# Side-chain changes in a two-helix minibinder against a Parcubacteria phosphatase

An arginine close to the C-terminus is the landmark of this site on a protein tyrosine phosphatase from the Parcubacteria group. The surrounding surface mixes acidic side chains with nonpolar patches, and a 69-residue minibinder lies across it on two helices. All structures and binding outcomes described here are computational predictions, and none comes from an assay.

Target sequence, possibly one domain of the protein: MPIPDEVLLTQPWLSHILPFLYVGNHQAALDFDLLRNRRIKRMITLMQTDDASIDAVCRQLGISRKQFLIPDGWFEDREGIVCSLLHWIHEGRQAKEAVLVHCVASISRSPALILAYCVWSGMPIEEAMRLIGIHEPAAPVPRTLESFLKCIDCKLPPGYREWFHYRRFGY

Starting binder: DRRLREALDQLFQTFASAYRDARRALRRELERRGASPREQFRALRRLRGRFARALDRSFSAIVRGFESQ

Backbone model:
């Protein structure tokens, strides 16, 4: 069922992408009951700035949190943070701990990291695109996705810009 | 900090109201013009994109303002 657009930007929302992996918005990262009911154990924050309130919720629930402070758009990862996060997501998978990846709106940065994880873990990129498409709002900006994929020596697939335009703009 | 939390809560409440109003107004105008379903989808997605970017920027600006105090 499609997410009403007004819900995406105004209420807590998350989507179940893989048995252990969720994508969500900023308000989902602050929602105690939502996080508890999904048994979230690990959280990755992809925002340009931090919100210390998320730390308070995570401490109360025993959630381990990592963050990467980046804009939506191009970024350079000189310290290898992306690959570190991919391994950390994979550790969650191996430990059967649920992982939430979120940004502000859940449209670009968090789906991009999840797509990169899927490809890095061996999934064909076309399948990874279909998978993140479970989260209807997901439409990673090409430069954002390129930045994540560069860290795993992967390029945008043919047809990605058409897929992105259709999901973001409807053509 | 409670003041930051309150400012962010106010941002989200104000933003939600503005977005809902803008979306409603746009939908009414598109229907009044007889816009096709594809034209309506495209216009509403552009609006969502603009508001999502504005939210991200406003969020960052508020947090940075408190950090510089």
């Amino acid at each position: 069922m499609p997410i009403p657009d007004e819900v995406l930007l105004t209420q807590p929302w998350l989507s179940h992408i893989l048995p252990f992996l969720y994508v969500g918005n900023h308000q989902a990262a602050l929602d105690f009951d939502l996080l508890r009911n999904r048994r979230i154990k690990r959280m990755i924050t992809l925002m340009q700035t931090d919100d210390a309130s998320i730390d308070a919720v995570c401490r109360q629930l025993g959630i381990s949190r990592k963050q990467f402070l980046i804009p939506d758009g191009w970024f350079e990862d000189r310290e290898g943070i992306v690959c570190s996060l991919l391994h950390w997501i994979h550790e969650g998978r191996q430990a059967k701990e649920a992982v939430l990846v979120h940004c502000v709106a859940s449209i670009s940065r968090s789906p991009a990291l999840i797509l990169a994880y899927c490809v890095w873990s061996g999934m064909p990129i076309e399948e990874a695109m279909r998978l993140i498409g479970i989260h209807e709002p997901a439409a990673p900006v090409p430069r954002t996705l390129e930045s994540f994929l560069k860290c795993i020596d992967c390029k945008l697939p043919p047809g990605y810009r058409e897929w992105f335009h259709y999901r973001r703009f409807g053509y | 900090d409670r003041r930051l939390r309150e400012a962010l809560d106010q941002l989200f409440q104000t933003f939600a109201s503005a977005y809902r109003d803008a979306r409603r107004a746009l939908r009414r105008e598109l229907e009044r013009r007889g816009a096709s379903p594809r034209e309506q989808f495209r216009a509403l997605r552009r609006l969502r994109g603009r508001f999502a970017r504005a939210l991200d920027r406003s969020f960052s600006a508020i947090v940075r303002g408190f950090e510089s105090q």

Each mutant is built on, and compared with, the working design, meaning the best binder so far.

## Arginines facing acidic residues

The change R48→H replaces an arginine in the binder's second helix that forms salt bridges with target D5 and E136 and rests against P137. Where it is made, predicted affinity slips. The mutant has no reliable binding pose, probably because histidine is too short and too weakly charged to span both carboxylates.

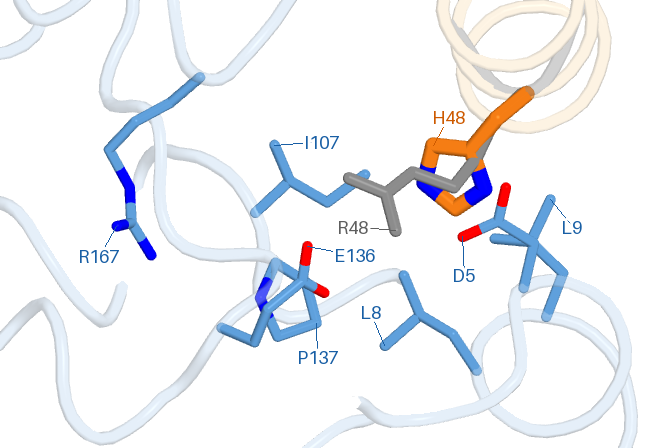
R48→H, overlaid on the earlier pose near D5, E136 and P137, with the old side chain gray, the new one orange and target residues blue. In every panel, a dashed line is a polar contact in that particular model; the text goes by what most predictions agree on, which may be fewer bonds.

In the first helix, R5→F replaces a salt bridge partner of target D51 that also hydrogen-bonds to S53. Modelled binding gets worse. No dependable pose emerges, and a phenyl ring can supply neither polar interaction.

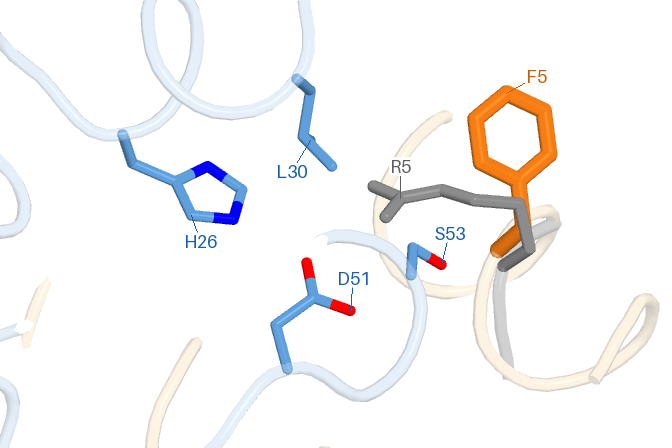
R5→F, overlaid on the earlier pose near target D51 and S53.

## Around target H26 and T49

F12→Y/V63→A alters a ring lying against target H26 and Q27 and a valine touching T49. This mutant is predicted to bind more avidly than the starting binder, and it becomes the working design. Y12 keeps the ring contacts and adds a hydrogen bond to H26, while A63 still meets T49. The new bond is a plausible cause, although the two changes cannot be separated.

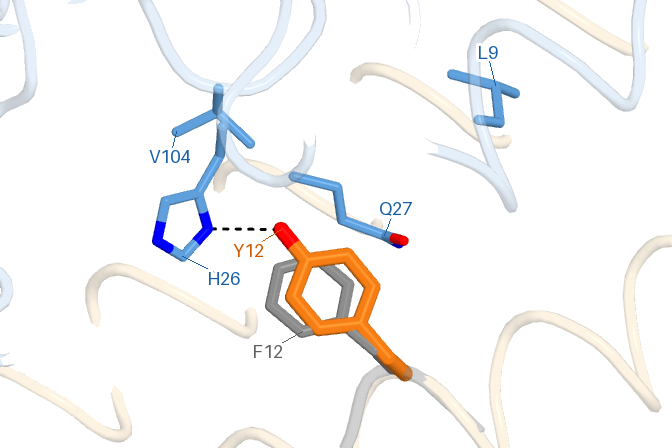
F12→Y beside target H26 and Q27.

L8→F enlarges a binder residue that only grazes target H26 and D51. Predicted affinity falls. The new ring presses against D51, perhaps crowding a carboxylate that prefers water or its partner, binder R5.

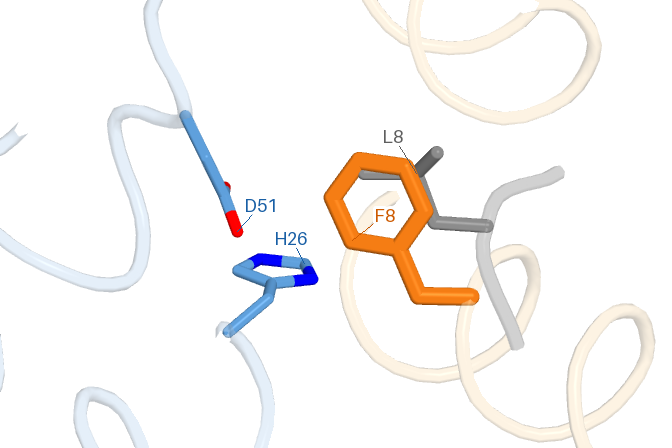
L8→F beside target H26 and D51.

Y12→F/G49→M removes the hydroxyl bonded to target H26 and adds a side chain where glycine brushes R168. Computed binding gets worse. F12 retains its packing without the hydrogen bond, M49 reaches target I107 and R168, and other contacts shift. Losing the bond may outweigh the added packing, but neither change is isolated.

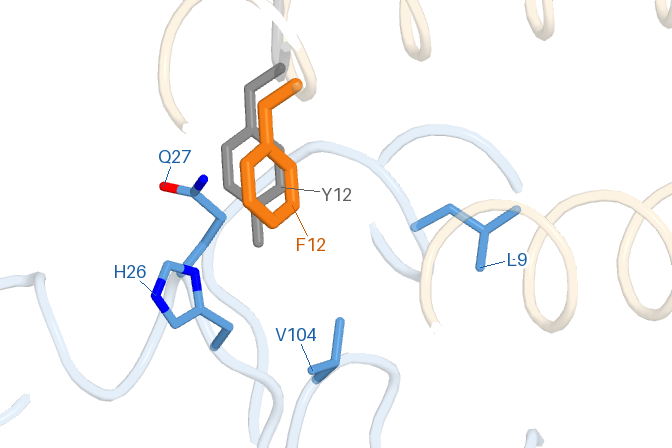
Y12→F beside target H26 and Q27.

Y12→N puts a small amide in place of the ring that covers target H26 and Q27. The mutant is expected to bind far less avidly than the working design. Its pose is uncertain, which suggests that a polar group cannot stand in for the ring's reach and surface.

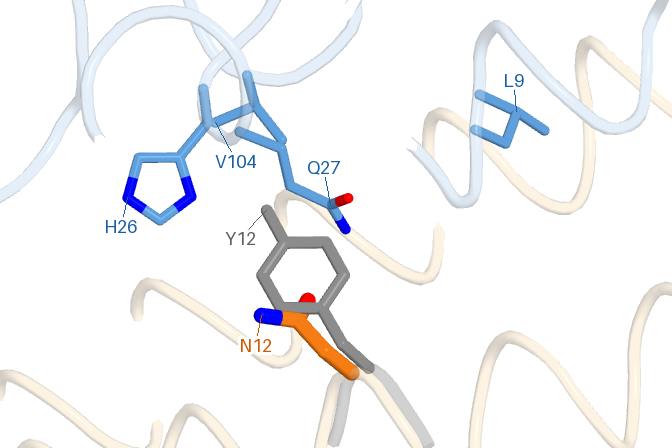
Y12→N near target H26 and Q27.

## Target D51 and the C-terminal loop

R5→T/R45→W replaces two binder arginines. R5 engages target D51 and S53, while R45 pairs with E136, hydrogen-bonds to the R167 backbone and lies along R168 and F169. Predicted affinity drops sharply. The complex cannot be modelled with confidence; removing two salt bridges is a likely reason, with each one's share unknown.

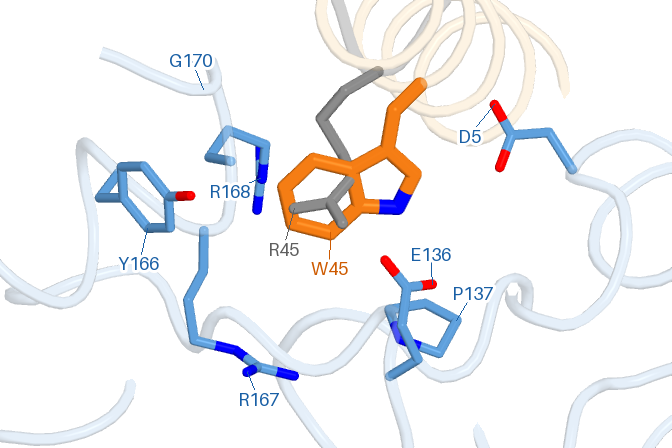
R45→W, overlaid on the earlier pose near target E136, R167 and R168.

L8→Y/R38→V changes the leucine at the edge of target H26 and D51 and an arginine with no lasting target contact. Modelled binding gets much worse. No trustworthy pose remains. Crowding at position 8 would agree with the phenylalanine result, though V38 may contribute.

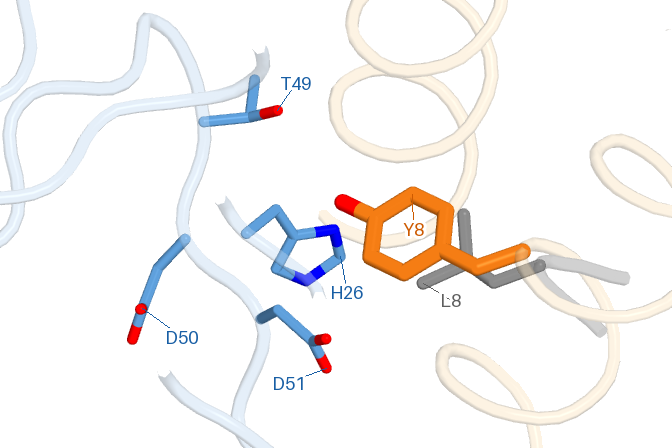
L8→Y, overlaid on the earlier pose near target H26 and D51.

R5→L exchanges the partner of target D51 and S53 for an aliphatic side chain. This mutant is predicted to bind far less avidly than the working design. It too lacks a settled pose. Phenylalanine, threonine and leucine all lack arginine's charge and reach, which this position appears to need.

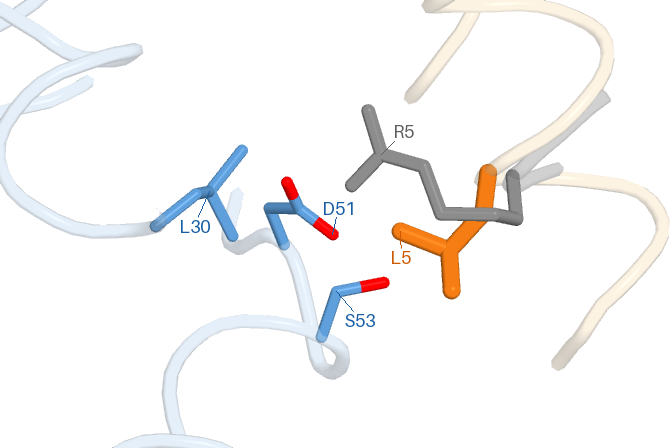
R5→L, overlaid on the earlier pose near target D51 and S53.

## Along the second helix

Binder A52 makes light contact with target L9, A105 and I107. Where A52→N is made, predicted affinity falls steeply. The binder's placement becomes uncertain, possibly because a larger, polar amide fits poorly into this nonpolar gap.

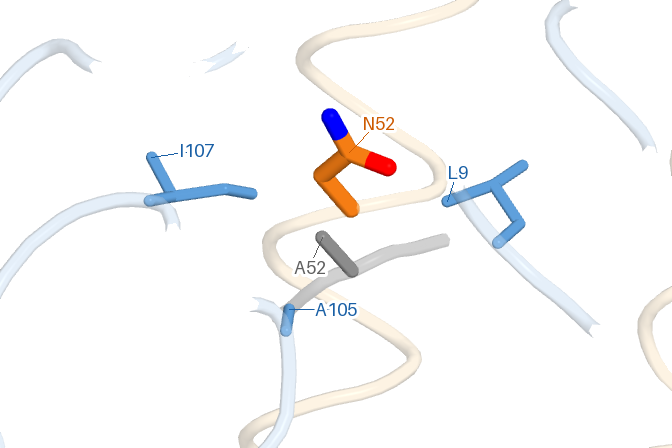
A52→N near target L9, A105 and I107.

R64→Q shortens a binder side chain that skims target Q48 and T49. Computed binding stays where it was. Q64 lies against T49, apparently to little effect at this peripheral position, and the working design keeps R64.

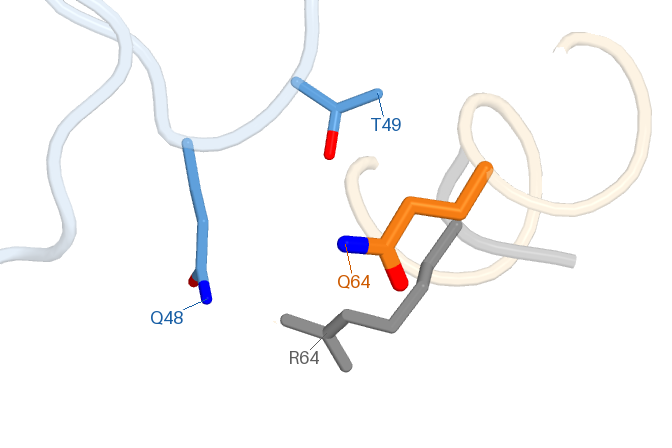
R64→Q beside target Q48 and T49.

G49→Y places a ring where the binder's glycine scarcely reaches target R168. The mutant is expected to bind more avidly than the working design, and replaces it. Y49 packs against target I107 and R168 and hydrogen-bonds to the P137 backbone, while binder R42 gains contact with Y171. Tyrosine seems to fill vacant space and anchor itself there with its hydroxyl, which the earlier methionine lacks.

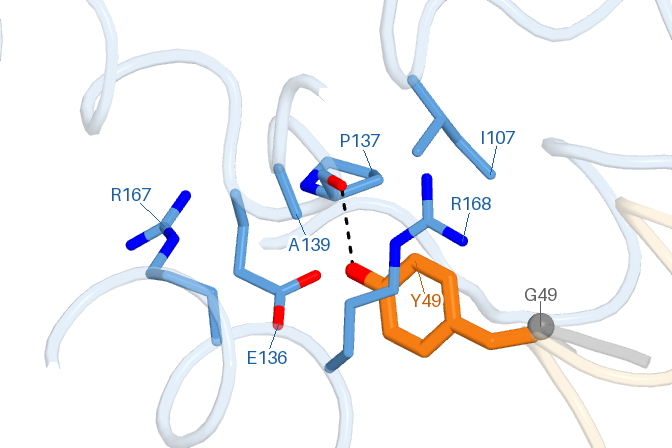
G49→Y among target I107, P137 and R168.

R53→E reverses the charge of a binder residue that has no persistent target contact in the working design. Predicted affinity climbs, and the change is carried forward. E53 forms a salt bridge with target R168, and binder Y49 and A52 add contacts with A139 and L9. R53 sits near R168 in the starting model, so the gain probably reflects attraction replacing repulsion.

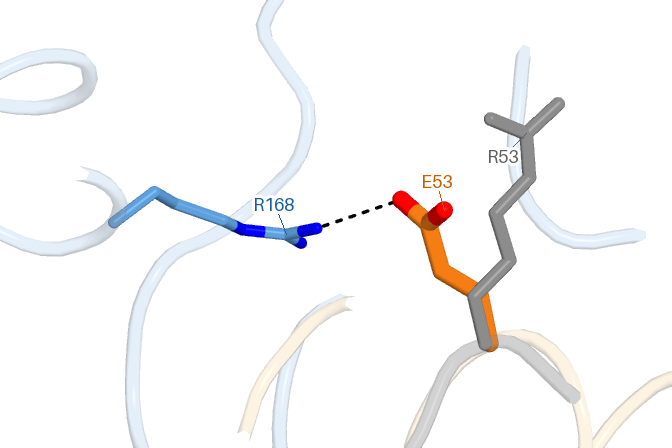
R53→E opposite target R168.

## The target's N-terminal helix

Y19→I replaces a binder ring resting on target E6 and L9. Modelled binding gets better, and this mutant becomes the working design. I19 keeps both contacts and adds D5. Elsewhere, binder Y12 reaches target T10 and R5 regains a hydrogen bond to S53, although F15 loses L9 and R23 loses a salt bridge with E6. The compact side chain may let the helix seat more closely, but these mixed shifts do not settle the cause.

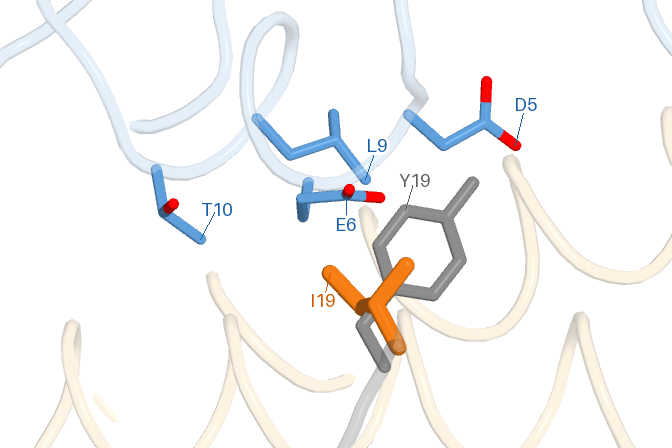
Y19→I against target D5, E6 and L9.

## Around target R168 and Y171

R42→V/Y49→R changes an arginine lying on target G170 and Y171 and the tyrosine set among I107, P137, A139 and R168. The mutant is predicted to bind less avidly than the working design. V42 touches target F169 and Y171, while R49 loses the tyrosine's contacts and brings positive charge close to R168. Position 49 is the likelier culprit, though this pair alone cannot show it.

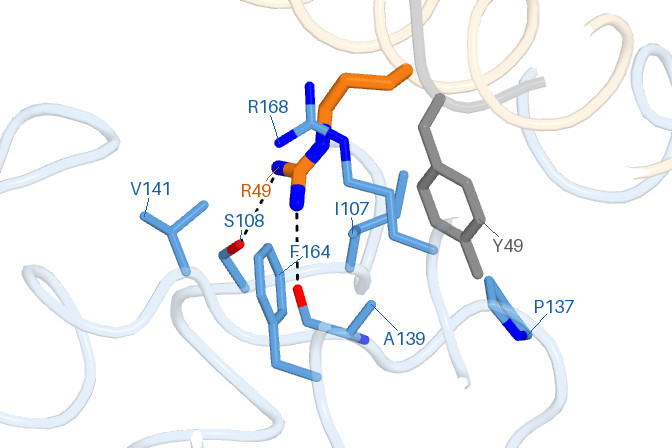
Y49→R near target I107, P137, A139 and R168.

R38→E reverses the charge of a binder residue without a stable partner on the target. Predicted affinity is preserved. E38 finds no partner either, so charge seems to matter little here, and R38 stays.

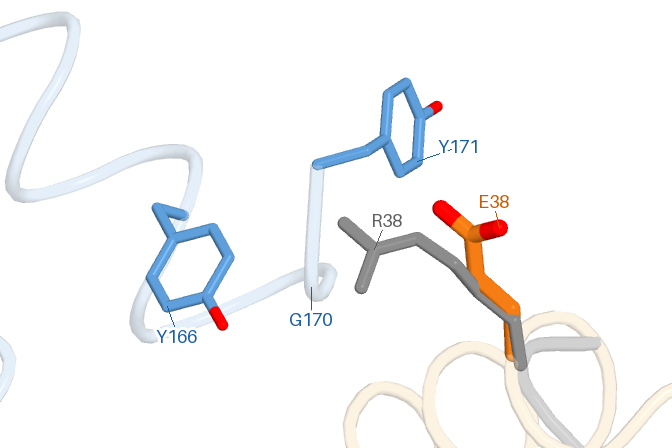
R38→E with target Y166, G170 and Y171.

Y49→R, made alone, replaces the ring that spans target I107, P137, A139 and R168. Computed binding gets worse. R49 touches R168 but bears the same charge, and the hydrogen bond to P137 disappears, as do the bonds from binder R5 to D51 and S53. This change is thus sufficient for a predicted loss without R42→V, probably through repulsion and poorer packing.

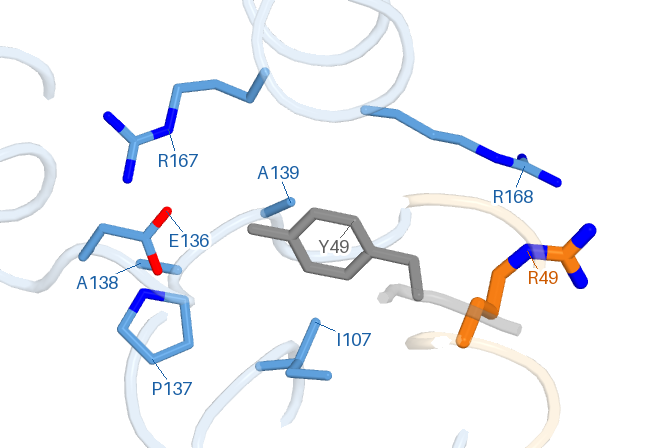
Y49→R beside target I107, P137 and R168.

## The complete interface

The best design carries F12→Y/Y19→I/G49→Y/R53→E/V63→A. It is predicted to bind far better than the starting binder, with a confidently modelled interface.

Final binder: DRRLREALDQLYQTFASAIRDARRALRRELERRGASPREQFRALRRLRYRFAEALDRSFSAIARGFESQ

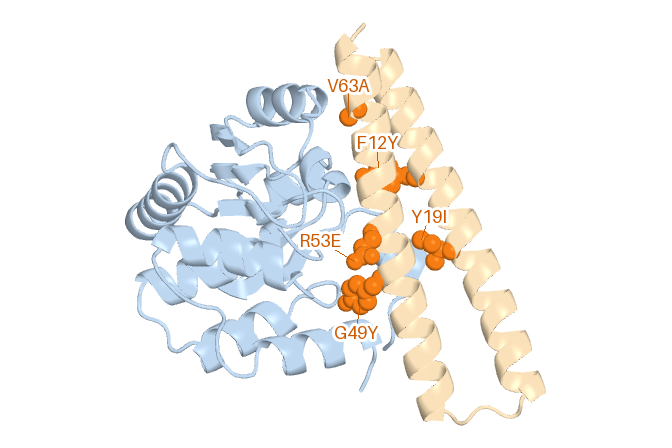
The final complex, with the target pale blue, the binder pale orange and side chains that differ from the start as orange spheres.

The predictions favor charges matched to their local partners: arginine at binder position 5 for target D51, arginine at 48 for D5 and E136, and glutamate at 53 for R168. Binder R23, R45 and D56 also form salt bridges, with target D5, E136 and R109 respectively, but are not tested individually.

Between these charges, the models prefer an aromatic ring at binder position 12, plausibly tyrosine for its bond to target H26, and tyrosine at 49 to pack on I107 and bond to the P137 backbone. Against target L9, they favor compact nonpolar residues, isoleucine at 19 and alanine at 52. Binder F59 covers target H26, M47 and V104, while positions 38 and 64 tolerate the single changes tried.

The changes to avoid, by these predictions, are nonpolar residues at binder position 5, histidine at 48, aromatic bulk at 8, asparagine at 12 or 52, and positive charge at 49 or 53, where it faces target R168.